# Side-chain swaps in a nanobody against a DUF1629 protein

The target is a DUF1629 domain-containing protein from Nitrobacteraceae.

Target sequence: MVDNTPGLAKAARKPKGRKFYRMDADYNRGGAPGFRLENADTVERFLHIWRSDPYYSKLPEKPRFLFDKKLGRPPRDVEGYVGHWLVSSRMKAVLEEVDRDAFSFASCEVCLPDGTAGPDRWLCHVVRELDALDEQASELRIVEEMGQKIYLLTGSTRLIFREDAVGIAHVFRMTFMDVTVICDQTMKDACRLADLKGIDFADVIGR

Starting nanobody, numbered sequentially: EVQLVESGGGVVQPGGSLRLSCVASRITSRMLYIAWYRQTPGNQRDWLATIYFDGAGVYADSVKGRFTVSRDNAKNTVYLQMNSLRPEDTALYYCRDANRGYWGQGTLVTVSS

Predicted starting complex, target first:
């Protein structure tokens, strides 16, 4: 009986499933970041149209950020800005090494209060969107607004993703809650190995 | 859980003023950037203004000089002061925590004689 299922049972069993995390800047630790977009009158409205311009092609000029200790703590390797990430060159390098095609970047200018140049920074967002949630296996609220499905990730959630829909991606945005970025263990480990600061990784099978 | 609730909408005559509020309930984290949008029937939501945690604001050209954002961090509340209102300002107004993607339910502003 048992030996009548030769190697097929072994081939059908996966040793482990992939682990996934919600990936974002850490908004809760370290206080408010000490930066401001100085040319916001010219640039900011274009940061609100990223769905129709995912590669920053319509920016009329480089975003220019002031880094100033009077505004808050020194910016880390990632900070959130109106749905984008402001990332260091170190973080950009890690993101591109792990999953280059998942990201879009725009070069920024950084200045300091004394008028000198600050460290390099890039605006960034995840351009890969996947409809990969296994809704039946997951625990979340799903609602419809104006004829469109919306995932509500408030409260207690448990997110299970379909492995075939994720495929080889290490990072993606969730369809129906499109500002939510999901990454796998490979991305998390690469960021930690590089000692990148300011990233929050929240296990999607959380309590 | 965080929930944003807009209030302060209503009916006002042209040239009038209204102040909208956006309050976050059950706060577990900071509202670093709150943005105001408005939507008219058949159109996408238009960005109007963003307020930073330190109270600095940035505005779309269509409302600059007439609308002002402010915040009271002790109350976890953001305000949109709307002056010199015109009929074309009639819309459903939303606040949003743009980094987390959460929208409020909206508050209706009607500008009519």
């Amino acid at each position: 009986m048992v030996d009548n299922t030769p190697g097929l049972a072994k081939a059908a069993r996966k040793p482990k499933g992939r682990k996934f995390y919600r990936m974002d800047a850490d908004y809760n630790r370290g206080g408010a970041p000490g930066f401001r977009l100085e040319n916001a009158d010219t640039v900011e409205r274009f940061l609100h149209i990223w769905r129709s311009d995912p590669y920053y092609s319509k920016l009329p000029e480089k975003p220019r950020f002031l880094f100033d200790k009077k505004l808050g703590r020194p910016p880390r390797d990632v900070e959130g800005y109106v749905g984008h990430w402001l990332v260091s060159s170190r973080m950009k390098a890690v993101l591109e090494e792990v999953d280059r095609d998942a990201f879009s970047f725009a070069s920024c200018e950084v200045c300091l209060p004394d008028g000198t140049a600050g460290p390099d920074r890039w605006l960034c967002h995840v351009v890969r969107e996947l409809d990969a949630l296994d809704e039946q296996a997951s625990e979340l609220r799903i609602v419809e607004e104006m004829g469109q499905k919306i995932y509500l990730l408030t409260g207690s959630t448990r997110l299970i993703f379909r492995e075939d829909a994720v495929g080889i991606a290490h990072v993606f945005r969730m369809t129906f809650m499109d500002v939510t970025v999901i990454c796998d263990q490979t991305m998390k480990d690469a960021c930690r190995l590089a000692d990148l600061k300011g990233i929050d990784f929240a296990d999607v099978i959380g309590r | 859980e965080v929930q944003l609730v807009e209030s302060g909408g209503g009916v006002v005559q042209p040239g009038g003023s209204l102040r909208l509020s956006c309050v976050a309930s059950r706060i577990t984290s900071r509202m670093l950037y709150i943005a105001w949008y408005r939507q008219t029937p058949g159109n996408q939501r238009d960005w109007l203004a963003t307020i930073y945690f330190d109270g600095a604001g940035v505005y779309a050209d269509s409302v600059k000089g007439r609308f002002t954002v402010s915040r009271d961090n002790a109350k976890n509340t953001v305000y949109l002061q709307m002056n010199s209102l015109r009929p074309e300002d009639t819309a459903l107004y939303y606040c949003r925590d743009a980094n987390r993607g959460y929208w409020g339910q909206g508050t209706l502003v009607t500008v009519s004689s």

All structures and binding effects described here are computed, and none is measured.

## Y33L, Y52I and A98G

Binder Y33 (CDR1) rests on target Y81 and V82, Y52 (CDR2) lies against target R36 and hydrogen-bonds to Y81, and A98 (CDR3) touches target V82. What happens when all three shrink?

The mutant is predicted to bind far worse than the starting design, and it has no reliable pose. Losing two rings, a hydroxyl and a methyl probably leaves the Y81–V82 patch poorly covered.

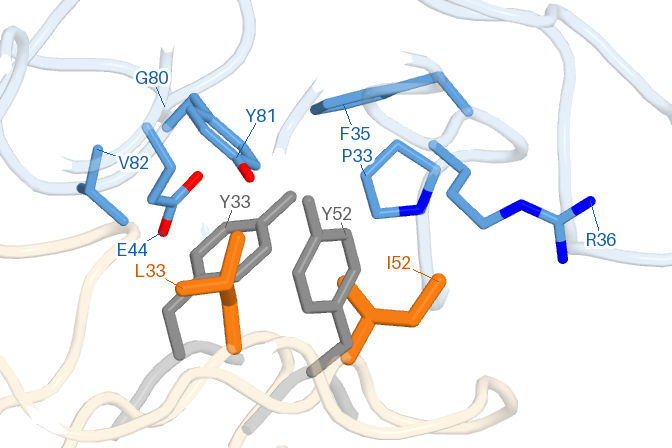
Y52I and Y33L near target R36, Y81 and V82, with old side chains gray, new ones orange and target residues blue. Throughout, dashed lines are the polar contacts of just the one model drawn; the discussion ignores those that don't recur across predictions.

## L32I, Y33V and T50N

In CDR1, L32 contacts target A32 and Y33 covers target Y81 and V82, while T50 in CDR2 hydrogen-bonds to target E44. How do two beta-branched residues and an amide compare?

They are predicted to weaken binding sharply. The model finds no convincing placement. Valine may lack tyrosine's reach, though any of the swaps could contribute.

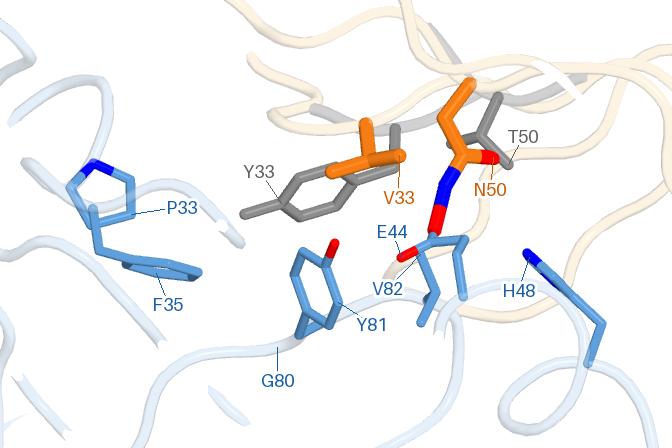
T50N and Y33V near target E44, Y81 and V82.

## V58P

V58, in CDR2, sits against target helix residues A40 and E44. Can proline, which is similar in size, do the same job?

This swap alone is predicted to weaken binding greatly, leaving the pose uncertain. Proline has no backbone NH and restricts the chain's geometry, so it may distort this stretch of the binder.

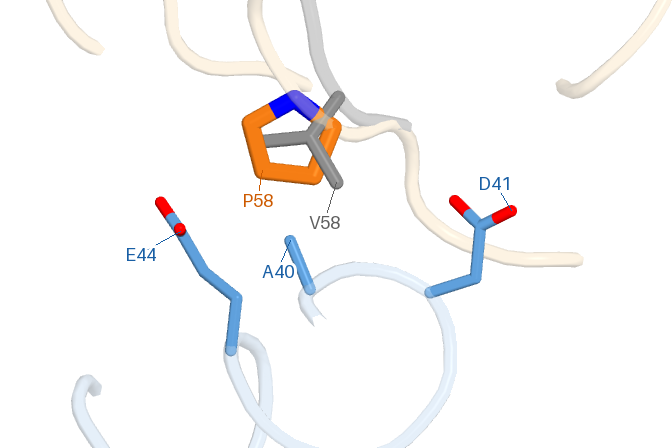
V58P, overlaid on the earlier design's pose, near target A40, D41 and E44.

## R30P

R30, in CDR1, lies against target G31. What does proline do here?

The mutant is predicted to bind far better and becomes the working design. P30 only grazes target Y27, and binder F53 loses contact with target A32, so the local contacts do not explain the gain. Proline may hold the loop in a suitable shape.

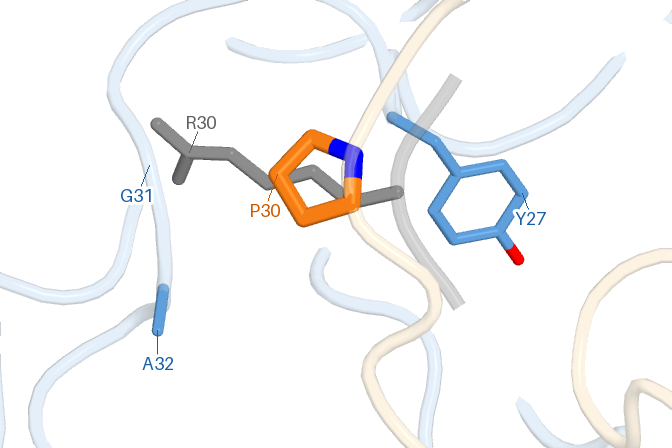
R30P near target Y27, G31 and A32.

## S29N, R96K and N99D

In the working design, S29 (CDR1) hydrogen-bonds to target N28. In CDR3, R96 forms a salt bridge with target D178, and N99 touches target Y27 and G80 while bonding to the backbone of Y81, V82 and G83. Are close chemical relatives interchangeable here?

Together they are predicted to weaken binding substantially. D99 keeps the backbone bonds, but N29 only brushes target N28, K96 forms no salt bridge, and binder T50 loses its bond to target E44. Lysine may not reproduce arginine's reach and forked geometry.

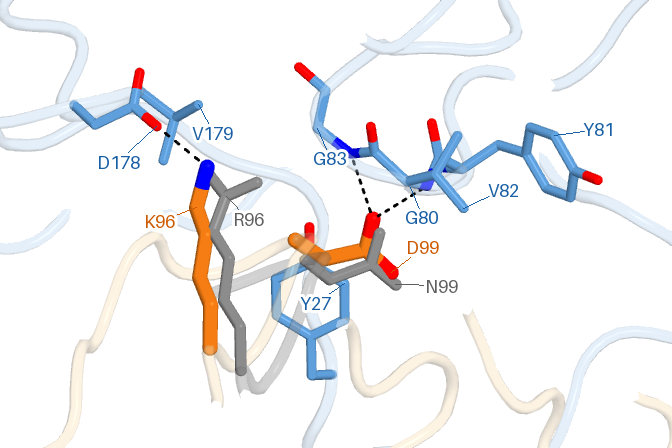
N99D and R96K near target Y27, G80–G83 and D178.

## S29D, L32M and A56S

Binder S29 bonds to target N28, L32 rests on target A32, and A56 in CDR2 just reaches target R36. What follows from adding a charge, a flexible chain and a hydroxyl?

Predicted binding is much weaker. D29 bonds to the backbone of target N28 and M32 still meets target A32, but S56 has no lasting contact. Binder Y52 stops packing against target R36 and the bridge to target D178 disappears, so the cost may be indirect.

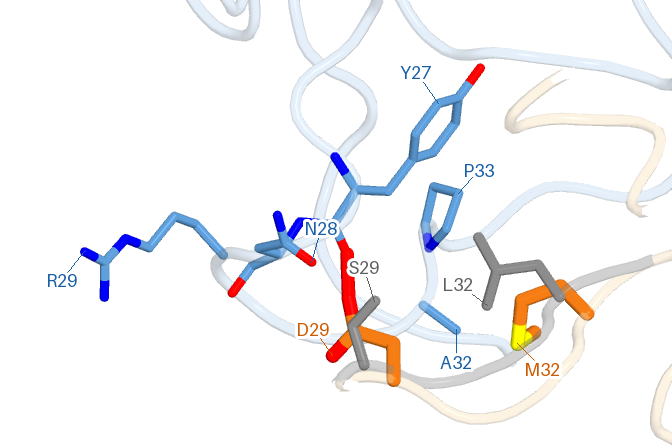
S29D and L32M near target N28, A32 and P33.

## P30A, N99D and R100K

Binder P30 grazes target Y27, which N99 and R100 in CDR3 both lie against. N99 also bonds to the target's Y81–G83 backbone. How does the mutant fare with all three exchanged?

It is predicted to bind much worse. K100 gains a salt bridge with target D24, but A30 makes no steady contact, D99 lacks the backbone bonds, and binder R96 and W103 both release target D178. The new ion pair apparently cannot repay these losses.

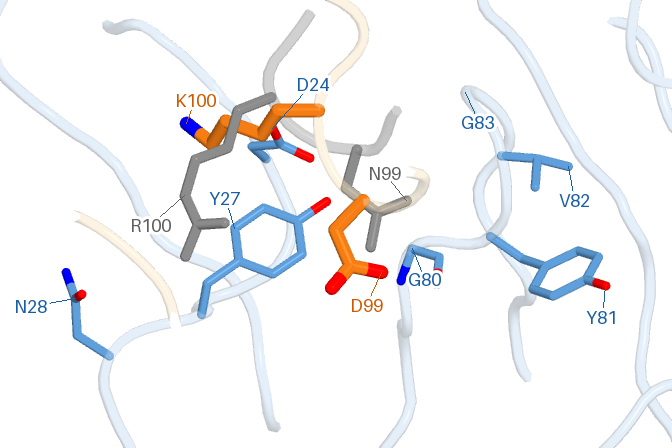
N99D and R100K near target D24, Y27 and G80–G83.

## Y33Q

The ring of binder Y33 covers target Y81 and V82. Can a polar amide replace it?

The swap is predicted to weaken binding. Q33 bonds to the backbone of target F35 instead, and the pose shifts, breaking the salt bridge from binder K64 to target D41. This suggests that aromatic packing is worth more here than the new hydrogen bond.

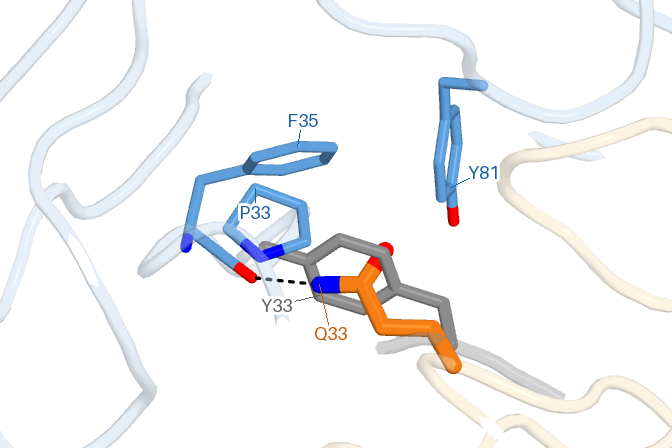
Y33Q near target P33, F35 and Y81, with the old binder overlaid on the new pose.

## S29F, V58L and A98D

Binder S29 bonds to target N28, and V58 meets target A40 and E44. A98 touches target V82, and its backbone bonds to that of target G83. What do two larger hydrophobes and an acid bring?

They are predicted to weaken binding severely, and no dependable pose emerges. Phenylalanine cannot make serine's side-chain bond, and aspartate probably suits a valine neighbor poorly.

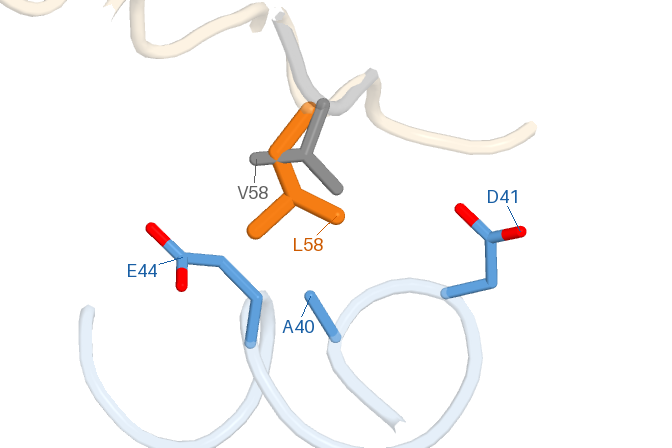
V58L, overlaid on the earlier design's pose, near target A40, D41 and E44.

## Y33G, V58F and R100L

Binder Y33 covers target Y81 and V82, V58 meets target A40 and E44, and R100 lies on target Y27. What if one ring is removed, another added and a charge dropped?

This mutant is predicted to bind far worse, without a trustworthy placement. Glycine likely leaves a gap, while phenylalanine may crowd the target helix.

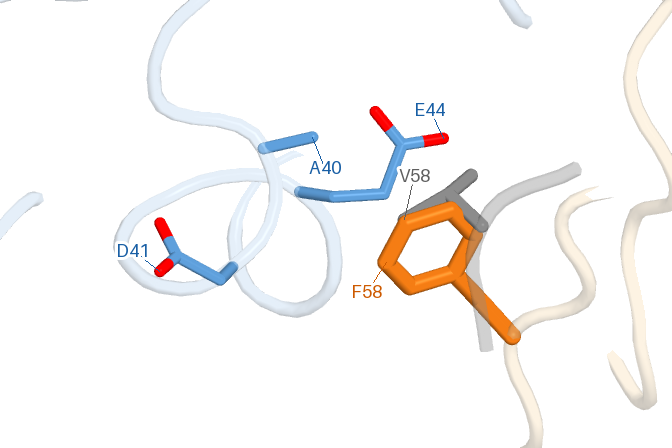
V58F near target A40, D41 and E44.

## A35L, A98L and N99S

A35 in CDR1 lightly touches target H48, while binder A98 and N99 engage the target's G80–G83 stretch. Do two leucines and a serine fit?

A large loss of binding is predicted, and the pose is unresolved. The leucines may need more room than is available, and serine may be too short for asparagine's backbone bonds.

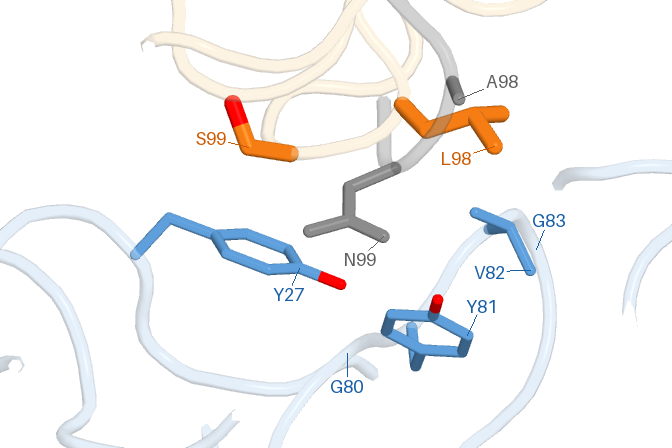
N99S and A98L near target Y27 and G80–G83.

## N99D

Binder N99 touches target Y27 and G80 and bonds to the Y81–G83 backbone. What does aspartate do by itself?

It is predicted to weaken binding greatly. D99 keeps those contacts and adds a backbone bond to target Y27, so the local picture offers no explanation. Farther away, binder R45 gains a bridge to target E145, while binder K64 and W103 lose target D41 and D178, respectively.

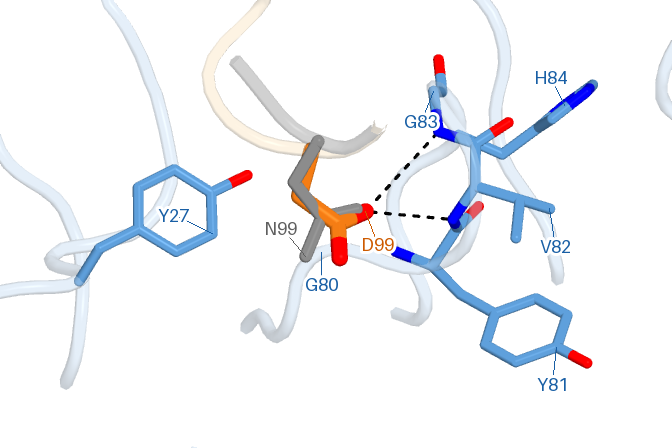
N99D near target Y27 and G80–H84.

## L32F, Y52K and R96Y

Binder L32 contacts target A32, Y52 meets target R36 and Y81, and R96 pairs with target D178. How does rearranging the rings and positive charges work out?

The mutant is predicted to bind much worse and cannot be placed with confidence. Tyrosine cannot form the salt bridge, and lysine may be unwelcome beside target R36.

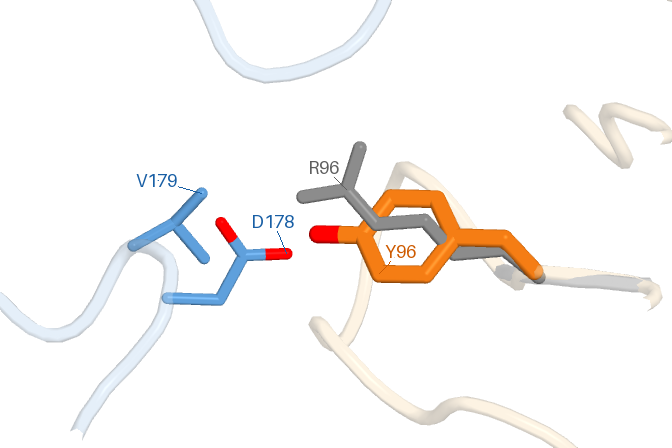
R96Y, overlaid on the earlier design's pose, near target D178 and V179.

## Y52K, A98P and N99D

Binder Y52 engages target R36 and Y81, A98 touches target V82, and N99 bonds to the target's Y81–G83 backbone. What happens with lysine, proline and aspartate in their places?

The combination is predicted to weaken binding sharply. P98 still meets target V82 and D99 bonds to its backbone, but K52 pairs with target E44 and the pose shifts, separating binder L32 from target A32. The missing tyrosine may have helped set the binder's orientation.

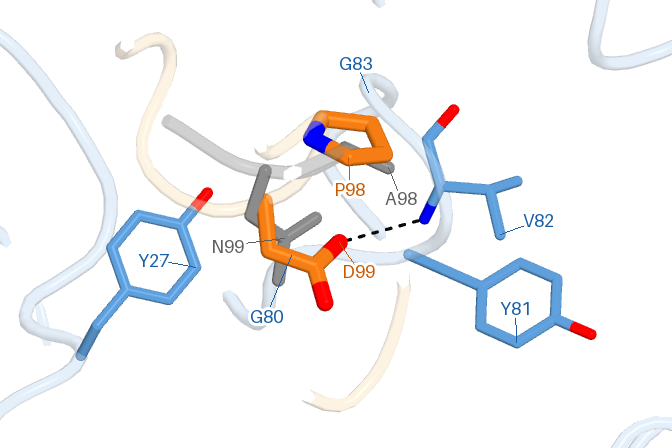
N99D and A98P near target Y27 and G80–G83.

## A98W, N99H and G101T

In CDR3, A98 and N99 engage target G80–G83, and G101 skims target D178 and V179. Is there room for more bulk?

Far weaker binding is predicted. W98 lies on target V82 and G83, H99 keeps only target Y27, and T101 brushes target M177 and V179. The pose moves and the bonds to target D178 vanish, suggesting that the enlarged loop no longer seats as before.

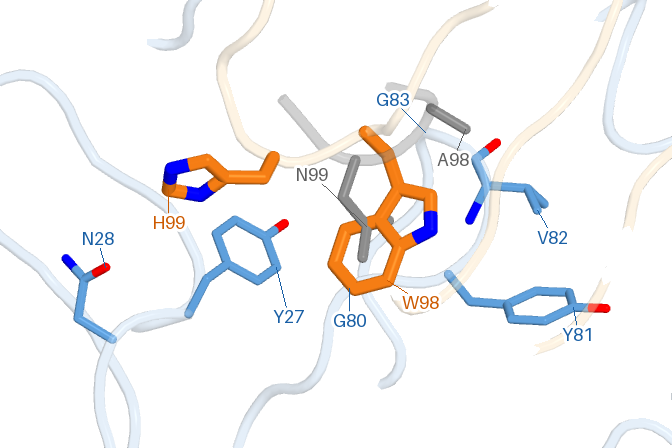
N99H and A98W near target Y27 and G80–G83.

## V58T, R100L and G101F

Binder V58 meets target A40 and E44, R100 rests on target Y27, and G101 skims target D178 and V179. What comes of a hydroxyl in CDR2 and a greasier CDR3?

This mutant is predicted to bind far worse. T58 bonds to target E44 and F101 lies against target M177 and V179, but L100 leaves target Y27, and binder R96 and W103 lose target D178. The added contacts seem to displace more valuable ones.

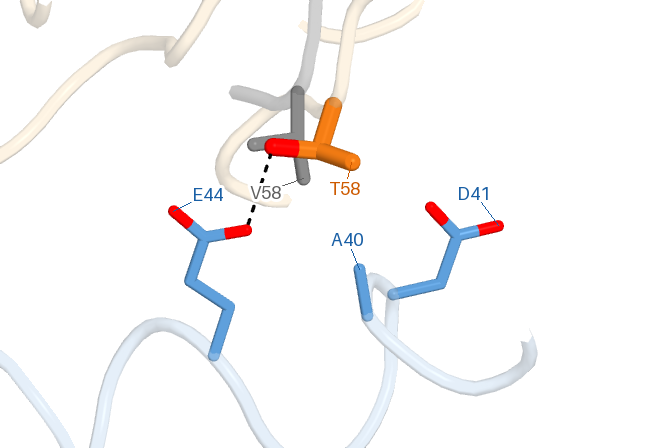
V58T near target A40, D41 and E44.

## M31L, A98P and N99D

M31 in CDR1 has no lasting target contact. Binder A98 touches target V82, and N99 meets target Y27 and the Y81–G83 backbone. How do leucine, proline and aspartate perform together?

They are predicted to strengthen binding, and all three join the working design. L31 makes no steady contact, P98 rests on target V82, and D99 touches target Y27 and bonds to the V82 and G83 backbone. Binder S29 moves from target N28 to Y27.

The contacts do not explain the gain. N99D alone is unfavorable, as is A98P with N99D and Y52K, so context matters. Proline may shape CDR3 to suit aspartate, provided Y52 remains, or L31 may adjust CDR1, but no mutant isolates either effect.

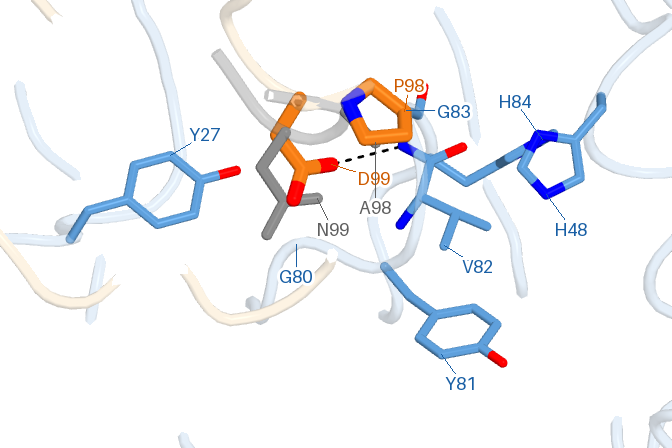
N99D and A98P near target Y27, V82 and G83.

## What this target wants from a binder

The best design carries R30P, M31L, A98P and N99D. It has a confidently modelled interface and is predicted to bind far better than the starting nanobody.

Final sequence: EVQLVESGGGVVQPGGSLRLSCVASRITSPLLYIAWYRQTPGNQRDWLATIYFDGAGVYADSVKGRFTVSRDNAKNTVYLQMNSLRPEDTALYYCRDPDRGYWGQGTLVTVSS

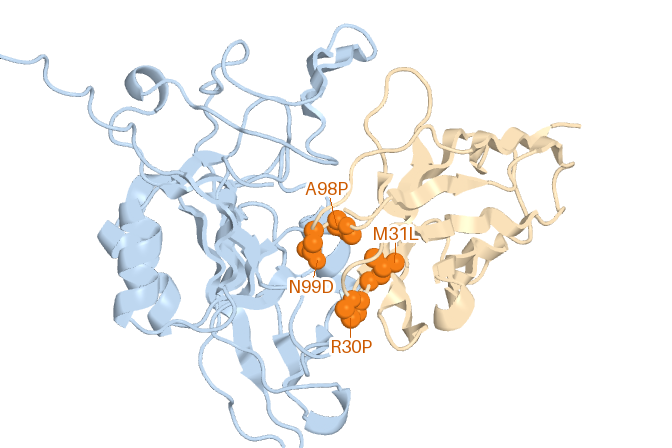
The final complex, with the target pale blue, the binder pale orange and side chains that differ from the start as orange spheres.

The predictions favor tyrosines at binder positions 33 and 52, covering target Y81, V82 and R36. They also favor proline at 30, the only swap that helps on its own. CDR3 does best with a compact nonpolar residue at 98 against target V82, a short polar residue at 99 for the target backbone, and arginines at 96 and 100 for target D178 and Y27. Aspartate at 99 is favored only alongside L31 and P98.

Along the target's A40–H48 helix, the favored design keeps binder V58 and T50, together with framework Y37, W47 and K64. Binder D54 pairs with target R36, and Y102 lies against target L152, T154 and M177. Apart from V58, these are not tested singly.

The predictions argue against proline at 58, removing either central tyrosine, and bulky residues at 98 or 101, although much of that evidence comes from combined swaps. They also discourage gaining a new hydrogen bond or salt bridge at the expense of the existing fit.